User: The target is 4-hydroxy-4-methyl-2-oxoglutarate aldolase from Cactaceae: MVATTDICDANPSLLKTGELRVLLPLFQSYGKRRAFHGPVVTVKVFEDNVLVRQFLEEEKAAHRGEVLVVDGGGSRWCALLGGNLAQLAQDNGWAGIVVNGCVRDVDEINECDIGVKALGPSPVKSQKKGEGEKHVTVHFAGAVINDGDWLWADSDGILVSPSQLGC

The starting design is a 63-residue minibinder: GAEELERLRQQIADAQDDIQRIEDRGPLDFEEYEELRQLQLQLFRLELQYHRAEEQAQQQQQQ

Predicted complex (target, then binder):
């Protein structure tokens, strides 16, 4: 993976136009994978992880190498992702998960070969009503993120672009 | 139709502004945190309503 700093240095015009977007530095890193990238799959929820689980448990490498972007509305009340879902994401070949919300079971997540960005930990589990929507444009951390965009994440931050960069 | 989408856009902008104002206050006490949660929930519901209304308008144009 090309570093986020190198992508930014190589594409100053895309930063100026807003095509290459930089998320505000709101996220902490979890999991063994410190850097990850891939095509984006979006899901929009609020304090409810049913749709998140539906994506992460899909088998047959349907999402191999993809990044799940979970817009949880910024709620820090409860966790949208725990150790079991991180294990599922690893086993089903996801490259990483970006959560505009919280996670739990941090010690278990940190044993998984997966990359996770989230606002922080919460020990409270989410609701299971199933409200939300898959594959919609989301807005958080100062950026618009479309289903099918490309995302890069490492220790220096998170970038999003409509096209694959850094090849 | 178009009038409903514009109303929803304004409500979304208002909720976003309210959230920004609370976040700009710095560290929040418990009551302010609960206010933020309610605004975040409101924004979530408005955005789902907007998406649903937008899909309906696009489907009607295709018919």

Where do they meet?

Reply: The binder's second helix lies across a site made mostly of loops. There the target offers aromatic F46 and W77, a positive K44, exposed backbone around G73, and acidic E47, E131 and E133. All structures and outcomes here are computed rather than measured, with effects judged by comparing scores of predicted interfaces.

User: What does F44V/E47M do to the binder?

Reply: It ranks far lower than the start. Binder F44 originally rests against target K44, V45, F46, E131 and G132, while binder E47 forms a salt bridge with target K44. The variant cannot be placed reliably, and losing either the broad ring or the charge could be why.

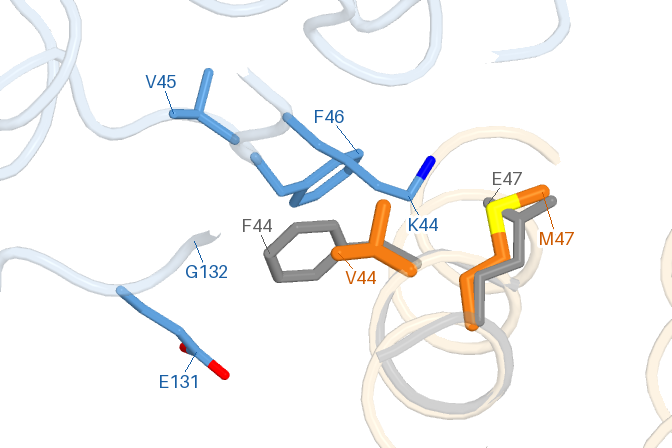
F44V/E47M is overlaid on the earlier pose, with old side chains gray, new ones orange, and target K44, V45, F46, E131 and G132 blue. The close-ups each come from a single predicted structure, whose polar contacts are dashed; only those that persist from model to model count as bonds in the text.

User: And Q40D/L41N?

Reply: This variant underperforms badly in silico. Both original residues touch target F46, and Q40 hydrogen-bonds to the backbone of target G73. No dependable binding mode remains, perhaps because short polar side chains cover the aromatic ring poorly.

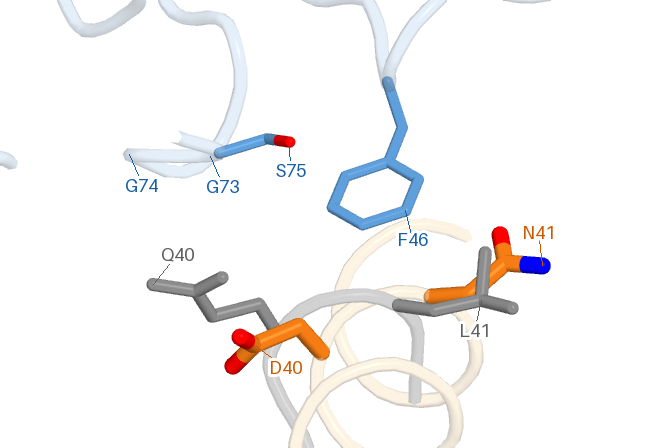
Q40D/L41N is shown with target F46, G73, G74 and S75.

User: How about R37A/E47Q?

Reply: Predicted affinity decreases sharply. Binder R37 pairs with target E47 and leans on target W77. Alanine can do neither, and glutamine removes the charge facing target K44. The placement becomes uncertain, and the two effects cannot be separated.

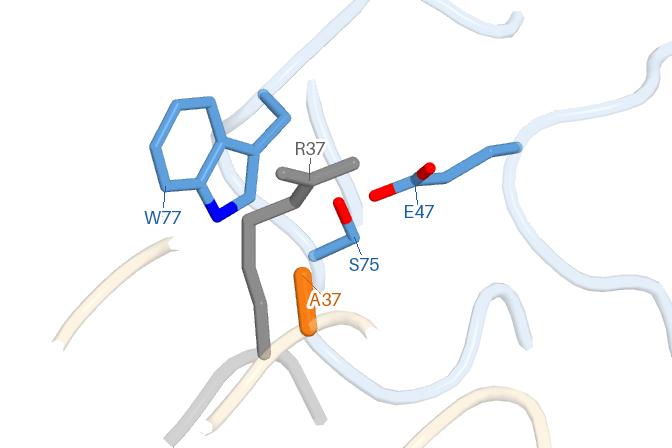
R37A appears beside target E47, S75 and W77.

User: What about R21A/L41K?

Reply: It outperforms the start in silico and becomes the best design so far, so both edits carry forward. Position 21, on the first helix, has no consistent target contact before or after. K41 meets target F46 as leucine did, plausibly through its hydrocarbon stem, while binder F44 loses contact with target E131. A positive charge may suit this acidic site, but the contacts don't establish the cause.

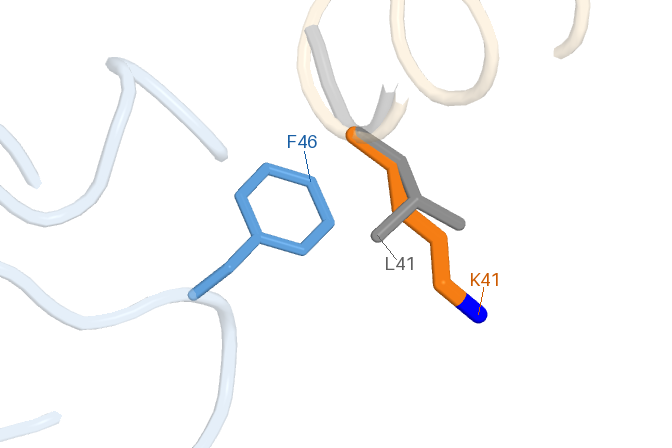
L41K is drawn with target F46.

User: What happens with K41M/L48F?

Reply: It is inferior by the score to the best design so far. M41 still touches target F46, and position 48 shifts from target G132 to E133. Binder F30 gains contact with target W77, but a salt bridge from binder R52 to target E133 disappears. Either edit could be responsible.

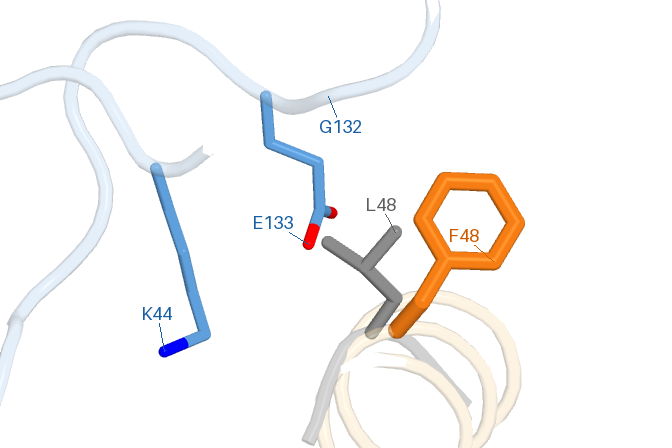
L48F is shown near target K44, G132 and E133.

User: And D29S/R45H?

Reply: The pair is predicted to be tolerated, with no real gain, and is not kept. Loop position 29 has no steady target contact either way. Binder R45 forms a salt bridge with target E131, which histidine only grazes, so that bridge seems dispensable.

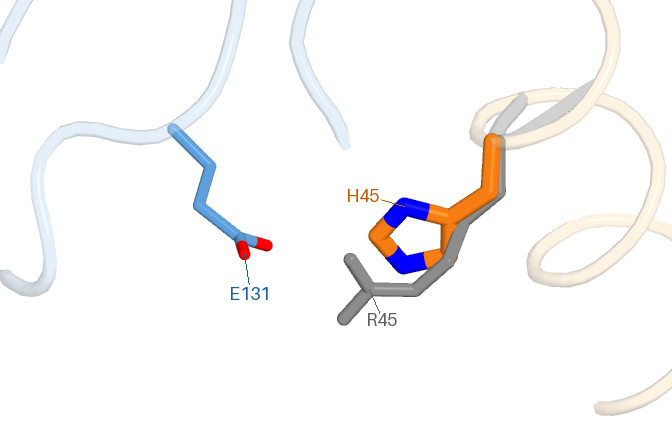
R45H appears with target E131.

User: How does R37V/E55D fare?

Reply: It ranks far lower, with no reliable placement. Valine lacks arginine's charge for target E47 and its long reach along target W77. Position 55, previously near target E133, stays acidic, so suspicion leans toward R37V, though it is not isolated.

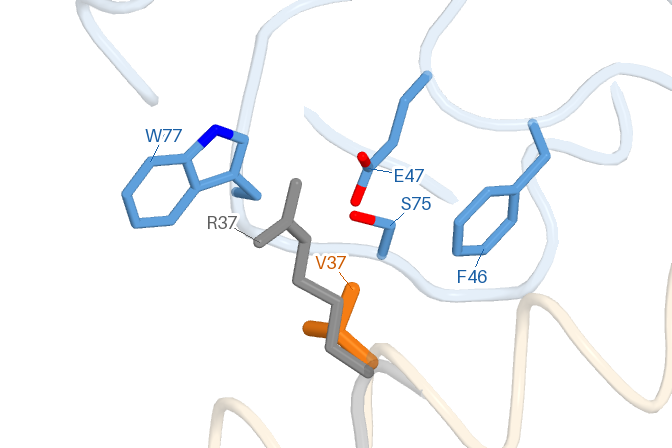
R37V is overlaid on the earlier pose beside target F46, E47, S75 and W77.

User: And R37L/L48R?

Reply: This is predicted to be severely damaging, and the binding mode is unresolved. Leucine cannot form the salt bridge to target E47, while arginine brings length and charge where binder L48 met target G132. Both may contribute.

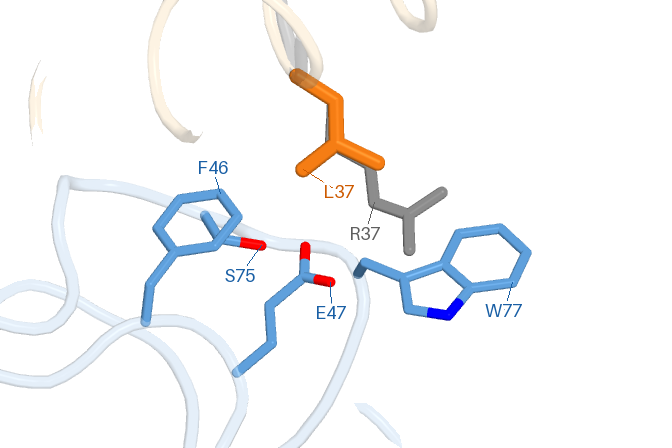
R37L is overlaid on the earlier pose near target F46, E47, S75 and W77.

User: What does R45I/E47R do?

Reply: Predicted affinity decreases greatly. The edits remove the salt-bridge partners of target E131 and K44, and no trustworthy complex emerges. Arginine at binder position 47 would face a positive lysine, so repulsion is a plausible cause.

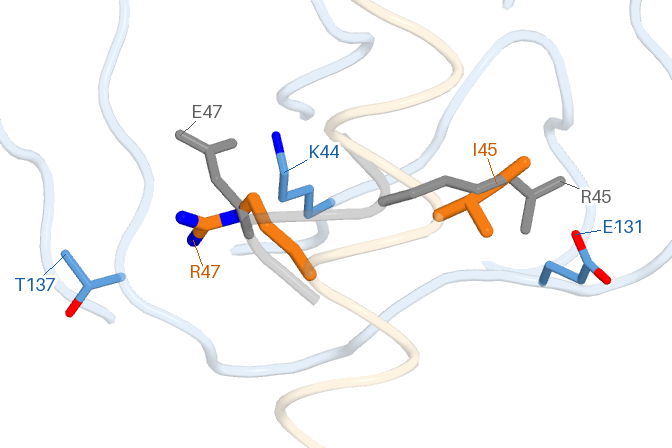
R45I/E47R is shown with target K44, E131 and T137.

User: How about Q40N/K41N?

Reply: It is far inferior by the score. Both asparagines still touch target F46, and position 40's backbone hydrogen bond moves from target G74, its partner in the best design so far, to G73. Some contacts form elsewhere, but binder H51 loses target V136 and binder R52 loses target E133. The shorter side chains may seat the helix differently.

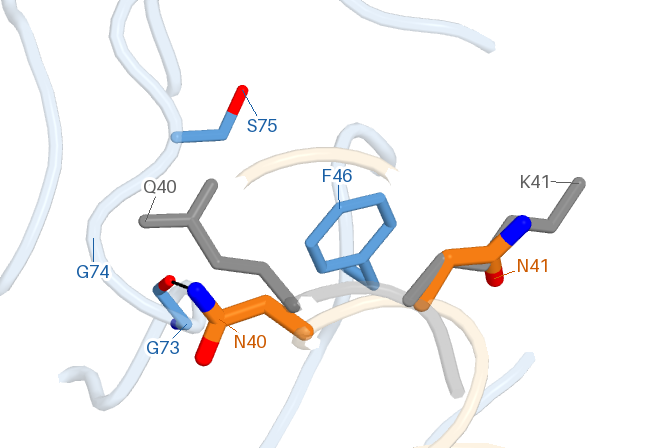
Q40N/K41N appears beside target F46, G73, G74 and S75.

User: And R25I/Q60E?

Reply: It ranks about level and is not carried forward. Neither position engages the target consistently before or after, which fits the result.

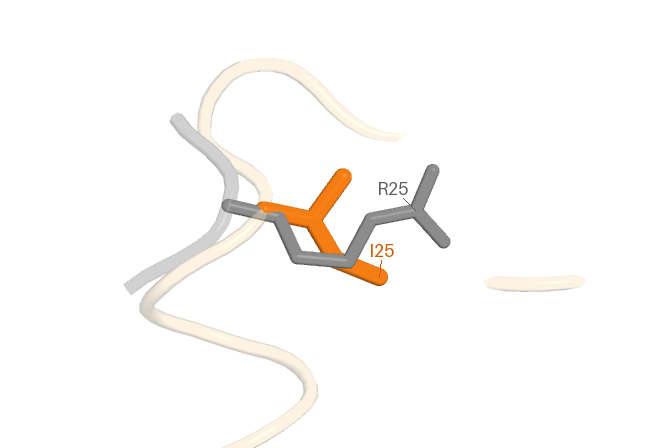
R25I is shown with no target residue close enough to draw.

User: What about Q40M/E55N?

Reply: Predicted affinity is essentially unchanged, so the best design so far stands. Methionine gives up the backbone hydrogen bond but lies against target F46, G74 and W77, which may compensate. N55 removes a negative charge near target E133, without evident net benefit.

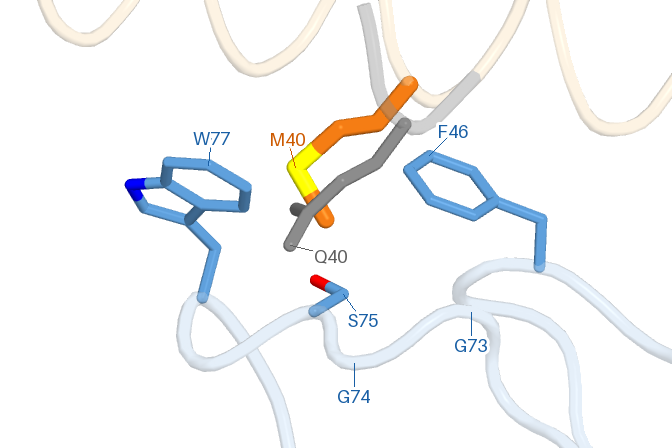
Q40M is drawn among target F46, G73, G74, S75 and W77.

User: How does L48H/H51W do?

Reply: It underperforms by a wide margin in silico. Position 48 loses its contact with target G132. Tryptophan keeps H51's contact with target V136 but not its hydrogen bond to target E133, and binder R52's salt bridge also goes. The bulky ring may displace this end of the helix, though H48 could share the blame.

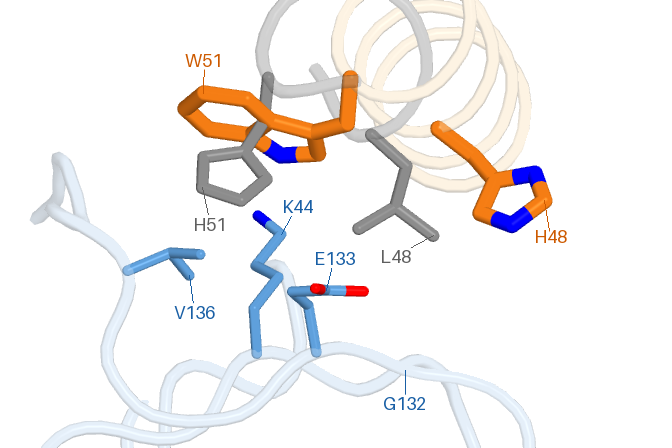
L48H/H51W appears with target K44, G132, E133 and V136.

User: And R45I/E55R?

Reply: These edits are predicted to be tolerated, but bring no gain and are not kept. I45 drops the bridge to target E131. R55 pairs with target E133 as binder R52 lets go, apparently an even trade. Tolerance of R45I here suggests that E47R drove the earlier R45I/E47R result.

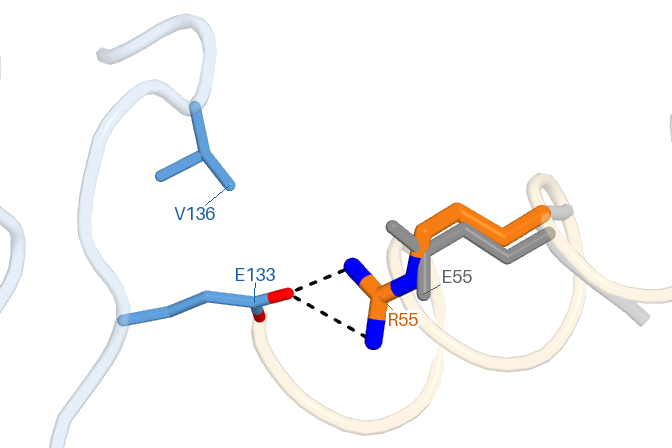
E55R is shown near target E133 and V136.

User: What happens with L48H/R52Q?

Reply: The variant ranks lower. H48 trades leucine's contact with target G132 for contact and a hydrogen bond with target E133, while Q52 loses the salt bridge to that glutamate. The new bond apparently does not repay what is lost.

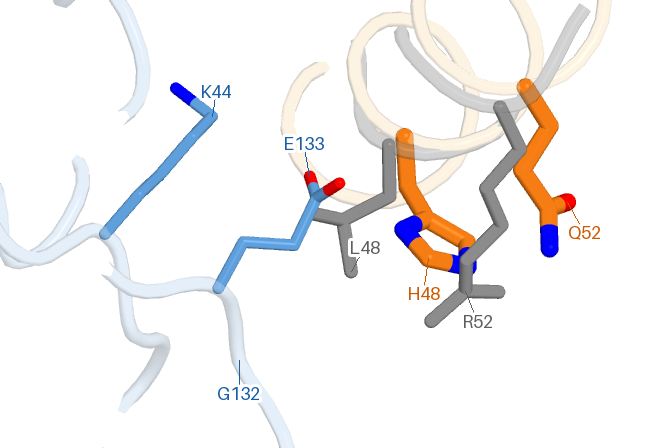
L48H/R52Q is drawn with target K44, G132 and E133.

User: And Y33F/H51N?

Reply: It is superior by the score and becomes the best design so far. Binder Y33 hydrogen-bonds to the backbone of target W77 in the starting design, but has no stable contact after R21A/L41K. Phenylalanine, lacking the hydroxyl, settles against target R76 and W77. N51 keeps the hydrogen bond to target E133 and rests against it instead of V136. Binder L48 also reaches that glutamate, while binder R52's bridge and binder E55's unfavorable closeness to it both vanish. A better fit at either end could explain the gain.

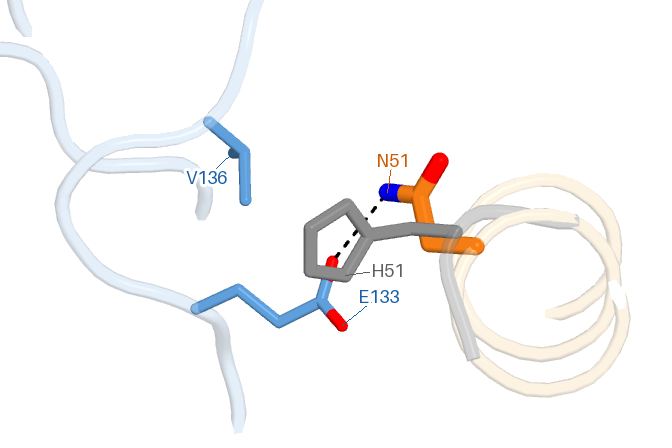
H51N appears beside target E133 and V136.

User: Which design is best overall?

Reply: The one carrying R21A/Y33F/L41K/H51N, which ranks higher than the start and has a confidently predicted interface: GAEELERLRQQIADAQDDIQAIEDRGPLDFEEFEELRQLQKQLFRLELQYNRAEEQAQQQQQQ

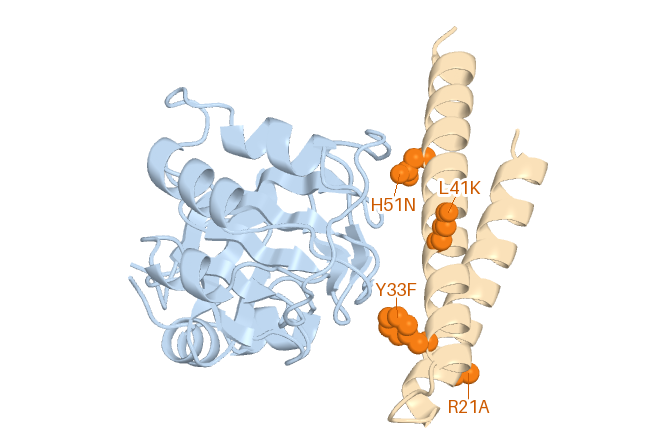
The final complex shows the target in pale blue and the binder in pale orange, with side chains that differ from the start as orange spheres.

User: What does this target want from a binder?

Reply: The predictions favor a helix with aromatic F44 at its center, flanked by R37 pairing with target E47 and an acidic residue at 47 pairing with target K44. Over target F46 they favor long side chains: glutamine or methionine at 40, and lysine at 41. At the ends, they favor phenylalanine at 33 against target R76 and W77, and leucine at 48 with a compact hydrogen-bonding residue at 51 against target E133. Binder positions 45 and 55 appear permissive.

Since the edits come in pairs, these preferences are inferences. The predictions argue against uncharged residues at 37, a neutral or positive 47, a small 44, short polar residues at both 40 and 41, histidine, phenylalanine or arginine at 48, and tryptophan at 51.